The binder, an antibody Fv, covers a mostly helical surface of a protein adenylyltransferase, where nonpolar side chains lie among charged ones next to a basic loop. All structures and binding effects described here are computed rather than measured.

Target: MVIKNKNLDSKTIIRKIEENKKSLQKWGVKKIGLFGSFLNGKPTKRSDIDVLIVLEKPGFDNYIELKLMLERMFKRKIDLVIEEDLRPELKYVRKEAKYARL

Starting design: VH: QVQLVQSGAEVKKPGASVKVSCKASGYTFTDGFIHWVRQAPGQGLEWMGRIYAEYGKAKYAPRLQDRVTMTRDTSTSTVYMELSSLRSEDTAVYYCASLFFFDDYWGQGTTVTVSS VL: DVVMTQSPLSLPVTLGQPASISCKSSQSLEDYDVGIPYNWFQQRPGQSPRRLIYQFSDRDPGVPDRFSGSGSGTDFTLKISRVEAEDVGVYYCLQDTLTSTLFGQGTRLEIK

Structure prediction before any mutation:
């Protein structure tokens, strides 16, 4: 099946995440949400997707592998932020992110 | 314009090491993986590994993991593949490639000949 | 060990006729392998490889629409609807999962 390239929107991103919840749960993802340009701006065809995750256990070490998994899911670079690593001035992102239902 | 330019041909003896370079230009070096793929004469393609240039983290083919090392120098936008304990079956053309989803860029190939 | 079985290994085709190349992986996809991690490459004589199809069925920019990818599970197919002289070369599938990355053996396409 040939999938036509088009600009992603926040609804499409969230639905795709929800379709892959088993994979995300096996990686220990408790919550996952969209923020940044895809939520608040006007993304382009090549804009990075800003993603926040909350892990079930602190100290998750597979950042690169999780980032790669998400990049494969969306065919696009992912700016992945792990909630436990948020600096205090950026903690508002936790409340403003649009979360997928896992 | 994206270009991957590799170092020149090498002739090595069994047991030696070889280090092949791959310099990226016209490309945001930190945006993905550089893969290394080799092709022995008359044979198919063999994936050797990949390196995520931003973090310098590599993953290697299991058959080669004890002998291959991939590194990068972000200041020169260059990745390196080093293969140690060379054998005659390591004679091949070695390619670097950027294969991120919208990118399909290959180096010109580096011939490594291992002969006694 | 995971193996990729590509068939046929030799494919003589009459100009203008369709061609089909198959790849089968011995590895089942795991729940944590997302996307469809199969790609198709073309290597013309004397050249570096070129990607035709990524993630199962997506064509790279500049790849003619006579090339298409399809399949399901661990079985994948590259089709050329009408073979042209410039299509001579060797075709490879690549599996790129989290646990395994490897090429098929190659299919040599020739005009008969």
């Amino acid at each position: 099946m040939v999938i036509k390239n088009k600009n992603l929107d926040s609804k499409t991103i969230i639905r795709k995440i929800e379709e892959n919840k088993k994979s995300l749960q096996k990686w220990g993802v408790k919550k996952i949400g969209l923020f940044g340009s895809f939520l608040n701006g006007k993304p382009t065809k090549r804009s990075d997707i800003d993603v926040l995750i909350v892990l079930e256990k602190p100290g998750f070490d597979n950042y690169i592998e999780l980032k790669l998994m998400l990049e494969r899911m969306f065919k696009r670079k992912i700016d992945l932020v792990i909630e436990e690593d948020l600096r205090p001035e950026l903690k508002y992102v936790r409340k403003e992110a649009k979360y997928a239902r896992l | 314009q994206v270009q991957l330019v590799q170092s020149g041909a090498e002739v090595k003896k069994p047991g030696a090491s070889v280090k092949v370079s791959c310099k990226a230009s016209g490309y945001t070096f930190t945006d993905g993986f550089i893969h290394w793929v080799r092709q022995a004469p008359g044979q198919g393609l063999e994936w050797m590994g990949r390196i995520y240039a931003e973090y310098g983290k590599a993953k290697y083919a299991p058959r080669l993991q004890d002998r291959v090392t991939m590194t990068r120098d972000t200041s020169t936008s260059t990745v390196y593949m080093e293969l140690s304990s060379l054998r005659s079956e390591d004679t091949a053309v070695y390619y670097c490639a950027s294969l991120f989803f919208f990118d399909d860029y290959w180096g010109q190939g580096t011939t490594v000949t291992v002969s006694s | 060990d995971v193996v990729m079985t590509q068939s046929p290994l030799s494919l003589p085709v009459t100009l203008g006729q369709p061609a089909s190349i198959s790849c089968k992986s011995s590895q089942s996809l795991e729940d944590y392998d997302v996307g469809i991690p199969y790609n198709w490459f073309q290597q013309r004589p004397g050249q570096s490889p070129r990607r035709l199809i990524y993630q199962f069925s997506d064509r790279d920019p500049g790849v003619p629409d006579r090339f298409s990818g399809s399949g399901s599970g661990t079985d994948f197919t590259l089709k050329i609807s009408r073979v042209e002289a410039e299509d001579v070369g060797v075709y490879y599938c690549l599996q790129d999962t989290l646990t395994s990355t490897l090429f098929g053996q190659g299919t040599r396409l020739e005009i008969k």

Numbering runs sequentially along each chain, not by an antibody scheme. Each mutant is built on and compared with the template, the best design so far.

The first mutant combines heavy-chain Asp31Tyr + Phe101Asp with light-chain Gln55Glu. The starting design has no reliable pose, so the old residues have no known partners. Predicted affinity falls. The mutant's placement is just as uncertain, leaving no contacts to explain why.

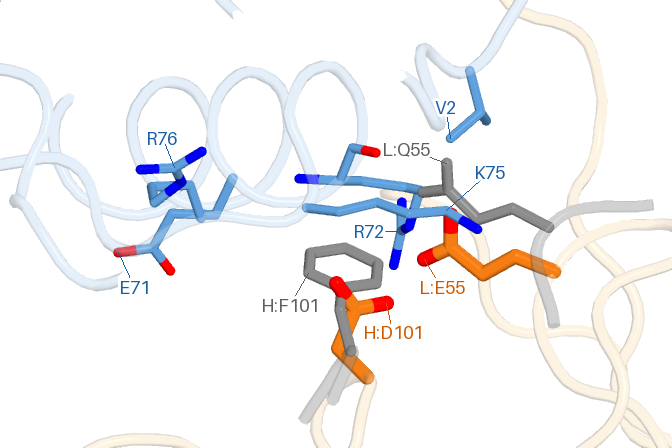
Heavy-chain Phe101Asp and light-chain Gln55Glu with target Glu71, Arg72, Lys75 and Arg76; old side chains are gray, new ones orange and target residues blue. These views use one predicted model apiece and draw its polar contacts as dashes; the discussion ignores those that don't recur across predictions.

Light-chain Asp96Thr + Thr97Asn + Leu98Thr rewrites a stretch of CDR-L3, again with no contacts to go on. This mutant is predicted to bind worse, and it too lacks a dependable pose.

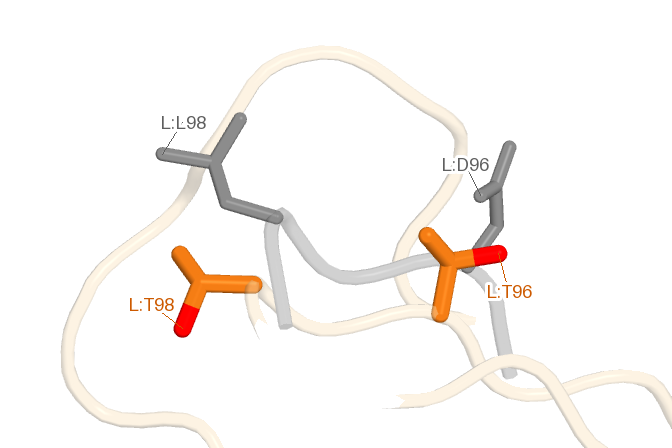
Light-chain Asp96Thr and Leu98Thr, with the old binder laid onto the new pose and no target residue near enough to draw.

Heavy-chain Tyr55Phe removes a hydroxyl from a CDR-H2 residue whose partners are unknown. Predicted affinity rises, and the mutant becomes the template. A credible pose emerges, with Phe55 against target Tyr63 and Ile64. A plain ring probably suits this nonpolar patch because it brings no polar group to bury.

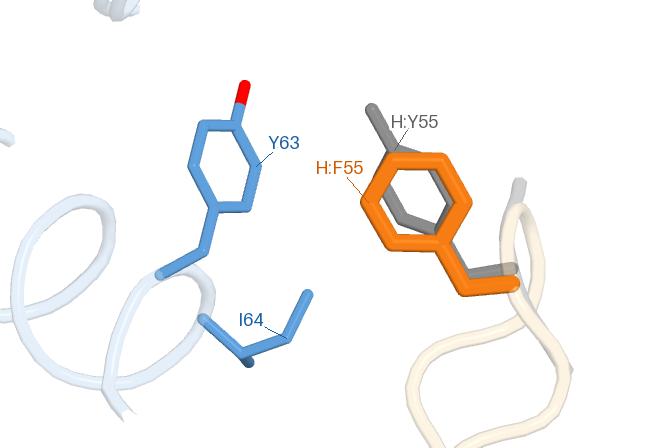
Heavy-chain Tyr55Phe with target Tyr63 and Ile64.

In CDR-L1, light-chain Val34Tyr + Pro37Ser replaces a valine resting on target Met69 and Met73 and a proline with no stable contact. The pair is predicted to boost binding and is kept. Tyr34 hydrogen-bonds to target Lys16 and lies against Lys16, Asn20, Arg72 and Met73, while Ser37 also meets Arg72. Tyrosine's reach and polar tip plausibly suit this mixed surface, though either edit could be responsible.

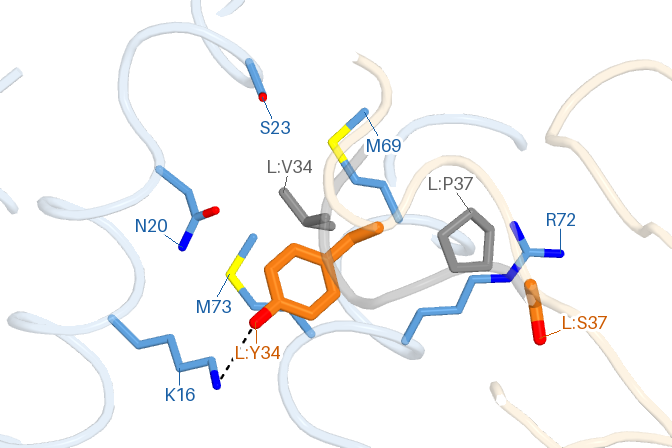
Light-chain Val34Tyr + Pro37Ser with target Lys16, Asn20, Met69, Arg72 and Met73.

Heavy-chain Phe33Leu + Asp103Phe alters a CDR-H1 ring that touches target Ile64 and a CDR-H3 aspartate without a steady partner. The result is predicted to bind better, so both edits carry forward. Leu33 touches target Leu68 as well as Ile64, and Phe103 stays out of contact. Heavy-chain Arg50 gains a salt bridge to target Glu65, while heavy-chain Phe55 leaves Ile64. Leucine may fit the helix more comfortably, but its effect is not isolated.

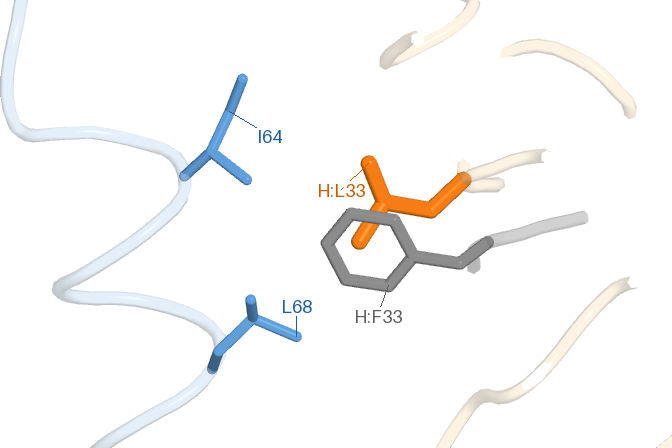
Heavy-chain Phe33Leu with target Ile64 and Leu68.

Heavy-chain Tyr52Lys exchanges a CDR-H2 ring lying on target Tyr63 and Ile64 for a flexible cation. Predicted affinity falls sharply, and the pose is no longer reliable. The likely cost is lost nonpolar packing, perhaps worsened by placing a positive charge near target Lys67.

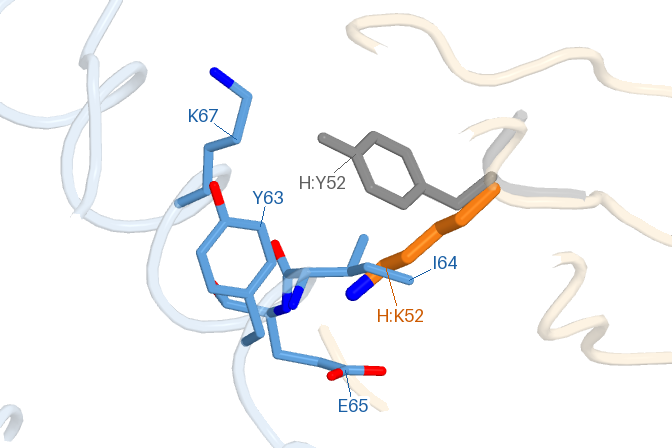
Heavy-chain Tyr52Lys, laid onto the earlier pose, with target Tyr63, Ile64, Glu65 and Lys67.

Heavy-chain Asp31Trp + Phe101Glu comes together with light-chain Tyr34Glu. In the template, Asp31 forms a salt bridge with target Lys77, Phe101 leans on target Lys75 and Arg76, and Tyr34 contacts target Lys16, Asn20, Arg72 and Met73. The combination is predicted to diminish binding. Trp31 touches Lys77 without the charge pairing, and Glu34 only grazes target Ser23. Glu101 finds a salt bridge to Arg72, which apparently cannot offset those losses.

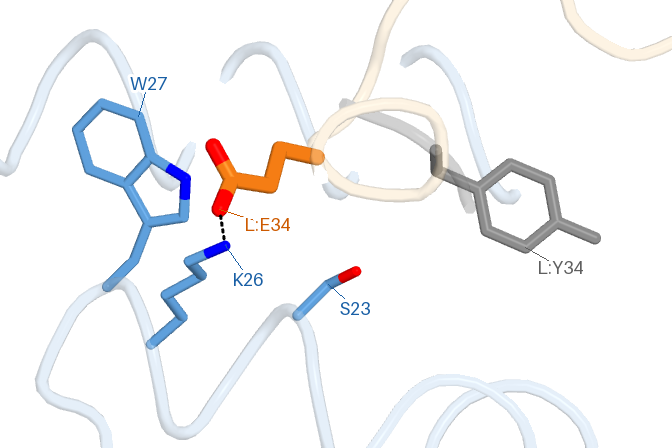
Light-chain Tyr34Glu with target Ser23, Lys26 and Trp27, the old binder laid onto the new pose.

Heavy-chain Arg50Lys keeps the charge of the residue paired with target Glu65. Predicted affinity falls. Lys50 makes no salt bridge and merely brushes target Leu68, which suggests that the pairing needs arginine's longer reach and broad guanidinium group.

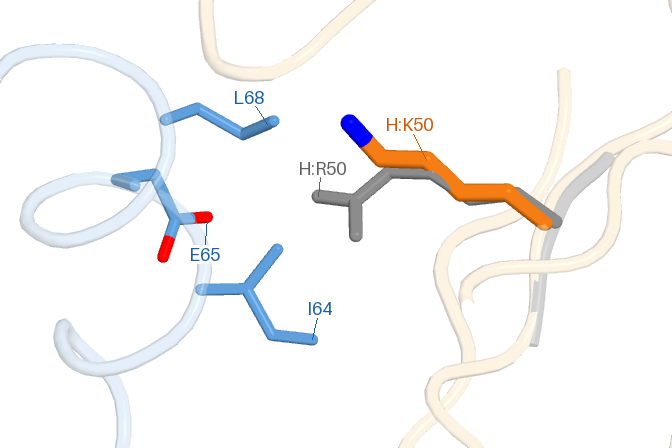
Heavy-chain Arg50Lys with target Ile64, Glu65 and Leu68.

With heavy-chain Leu33Ile + Phe101Arg, the residues replaced are the leucine on target Ile64 and Leu68 and the ring on target Lys75 and Arg76. The mutant is predicted to bind worse. Ile33 retains only Leu68, while Arg101 touches target Glu71 but sits close to target Lys67. Reduced packing and charge repulsion could both contribute.

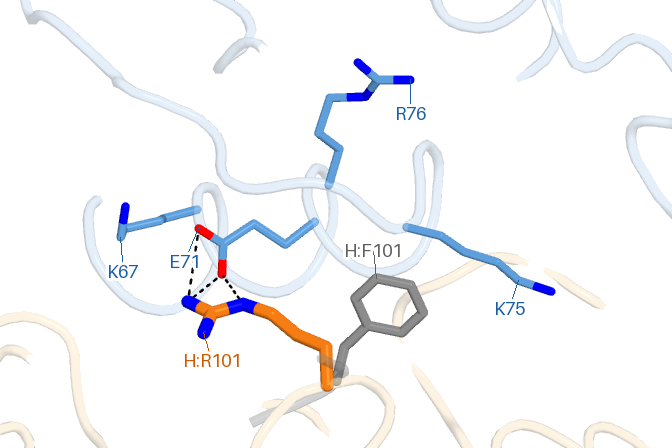
Heavy-chain Phe101Arg with target Lys67, Glu71, Lys75 and Arg76.

Heavy-chain Leu33Arg + light-chain Asp31Pro changes that same leucine and an aspartate that skims target Lys26. The edits are predicted to diminish binding greatly. Arg33 touches target Leu68 but not Ile64, Pro31 has no lasting contact, and light-chain Leu98 loses target Met69. A charge on the nonpolar patch is a plausible cause, although proline may also distort CDR-L1.

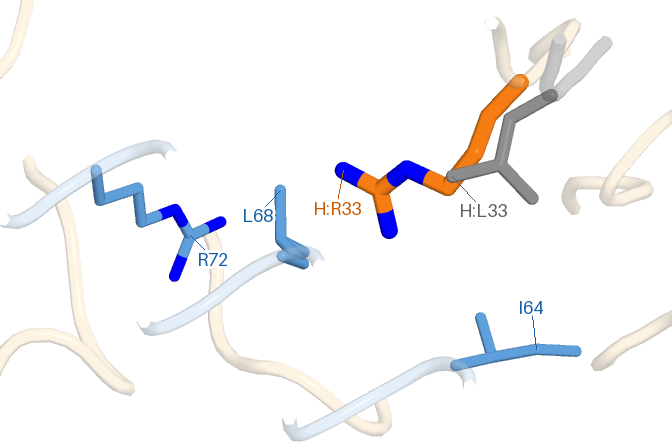
Heavy-chain Leu33Arg with target Ile64, Leu68 and Arg72.

Heavy-chain Phe101Thr + light-chain Tyr32Asn removes two rings, the first on target Lys75 and Arg76, the second without a regular partner. Predicted affinity is about unchanged, and the template stays. Thr101 just reaches target Glu71, and Asn32 just reaches target Asn20. Neither ring appears essential.

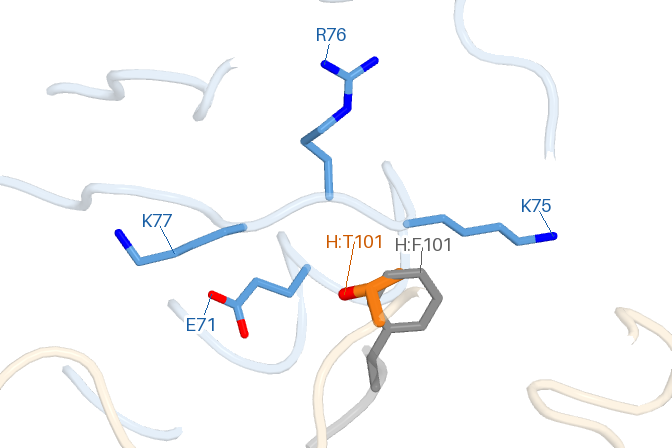
Heavy-chain Phe101Thr with target Glu71, Lys75, Arg76 and Lys77.

Heavy-chain Phe100Thr + Phe101Thr with light-chain Tyr32Asn repeats those edits and adds one at a CDR-H3 phenylalanine that makes no consistent target contact. Predicted affinity rises, and all three enter the template. Thr100 has no partner either, but Thr101 now rests on target Lys75, heavy-chain Phe102 gains target Glu71 and Lys75, and heavy-chain Phe55 regains target Ile64. Comparison with the previous mutant points to Phe100Thr, at least in this combination, perhaps because less bulk lets the loop settle against the target.

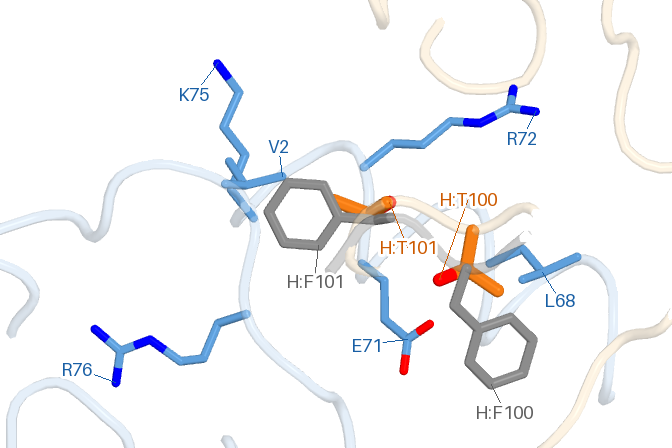
Heavy-chain Phe100Thr + Phe101Thr with target Leu68, Glu71, Arg72, Lys75 and Arg76.

Heavy-chain Tyr52Phe takes the hydroxyl off a ring that, in this template, touches target Ile64. It is predicted to bind about equally well and is not adopted. Phe52 keeps the contact. Together with the lysine mutant, this implies that the ring matters and the hydroxyl is dispensable.

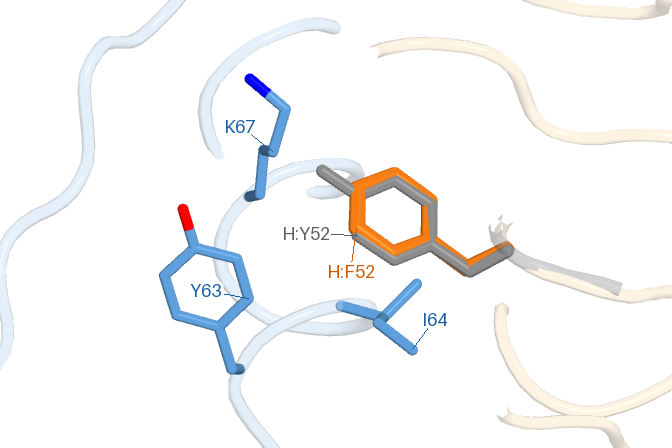
Heavy-chain Tyr52Phe with target Tyr63, Ile64 and Lys67.

Heavy-chain Gly32Leu + Glu54Lys is joined by light-chain Thr97Asp. Of the old residues, only Thr97 has even a slight contact, with target Trp27. The set is predicted to boost binding and is carried forward. Leu32 has no steady partner, Lys54 grazes target Tyr63, and Asp97 still skims Trp27. Heavy-chain Tyr52 regains Tyr63 as heavy-chain Phe55 loses target Ile64. These small shifts do not clearly explain the gain.

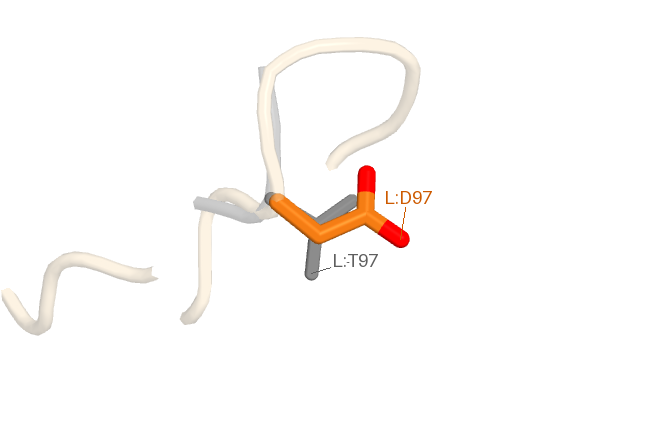
Light-chain Thr97Asp, with no target residue near enough to draw.

Heavy-chain Leu33Ile + light-chain Tyr34Met replaces a leucine now touching only target Leu68 and a tyrosine that hydrogen-bonds to target Lys16 and Arg72 and packs against Asn20 and Met73. Predicted affinity falls. Ile33 keeps Leu68, but Met34 makes only glancing contacts, and light-chain Gln55 loses its hold on Arg72. New contacts from heavy-chain Lys57 to target Ile64 and heavy-chain Lys59 to target Glu65 do not compensate. Losing the tyrosine is the likelier cause, though isoleucine may share the blame.

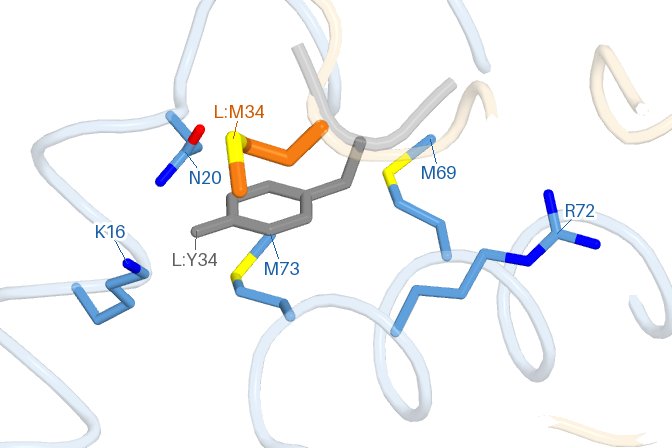
Light-chain Tyr34Met with target Lys16, Asn20, Met69, Arg72 and Met73.

Heavy-chain Ala53Pro + light-chain Ser100His changes two residues that have no stable contact with the target. Predicted affinity holds about level, and the template is retained. Neither new side chain finds a partner, consistent with positions outside the interface.

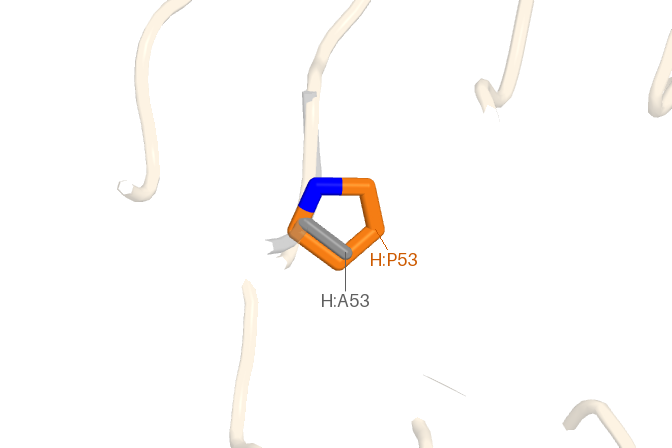
Heavy-chain Ala53Pro, with no target residue near enough to draw.

The best design carries heavy-chain Gly32Leu + Phe33Leu + Glu54Lys + Tyr55Phe + Phe100Thr + Phe101Thr + Asp103Phe and light-chain Tyr32Asn + Val34Tyr + Pro37Ser + Thr97Asp. It has a confidently modelled interface and is predicted to bind far better than the start.

Final design: VH: QVQLVQSGAEVKKPGASVKVSCKASGYTFTDLLIHWVRQAPGQGLEWMGRIYAKFGKAKYAPRLQDRVTMTRDTSTSTVYMELSSLRSEDTAVYYCASLTTFFDYWGQGTTVTVSS VL: DVVMTQSPLSLPVTLGQPASISCKSSQSLEDNDYGISYNWFQQRPGQSPRRLIYQFSDRDPGVPDRFSGSGSGTDFTLKISRVEAEDVGVYYCLQDDLTSTLFGQGTRLEIK

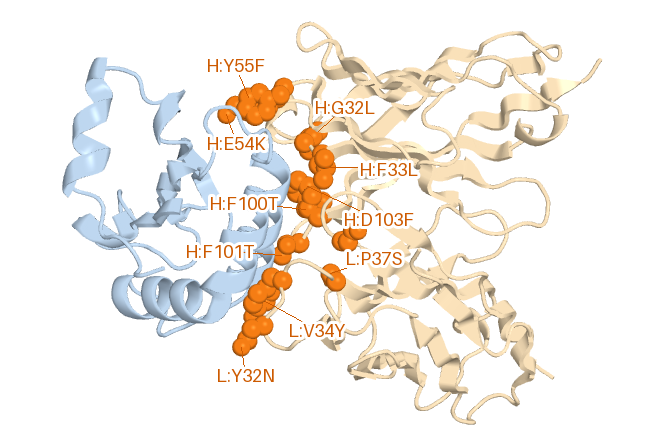
The final complex, with the target pale blue, the binder pale orange and side chains that differ from the start as orange spheres.

On this target, the predictions favor nonpolar packing bordered by well-placed charges. Target Tyr63, Ile64 and Leu68 suit an aromatic ring at heavy-chain 52, phenylalanine at 55 and, less certainly, leucine at 33. Target Glu65 prefers arginine at heavy-chain 50. Tyrosine at light-chain 34 spans target Lys16 to Met73, helping light-chain Ser37, Gln55 and Asp96 surround target Arg72. Threonines at heavy-chain 100 and 101 are favored beside Phe102, which lies along target Glu71 and the basic loop.

The final model also pairs heavy-chain Asp31 with target Lys77, heavy-chain Lys57 with target Asp61, and light-chain Asp58 with target Lys75, while light-chain Leu98 and Thr99 cover target Trp27 and Glu65. None of these is tested alone.

The predictions argue most directly against lysine at heavy-chain 50 or 52. Evidence from combined edits also discourages isoleucine or arginine at heavy-chain 33, a charged residue at heavy-chain 101, and giving up the tyrosine at light-chain 34.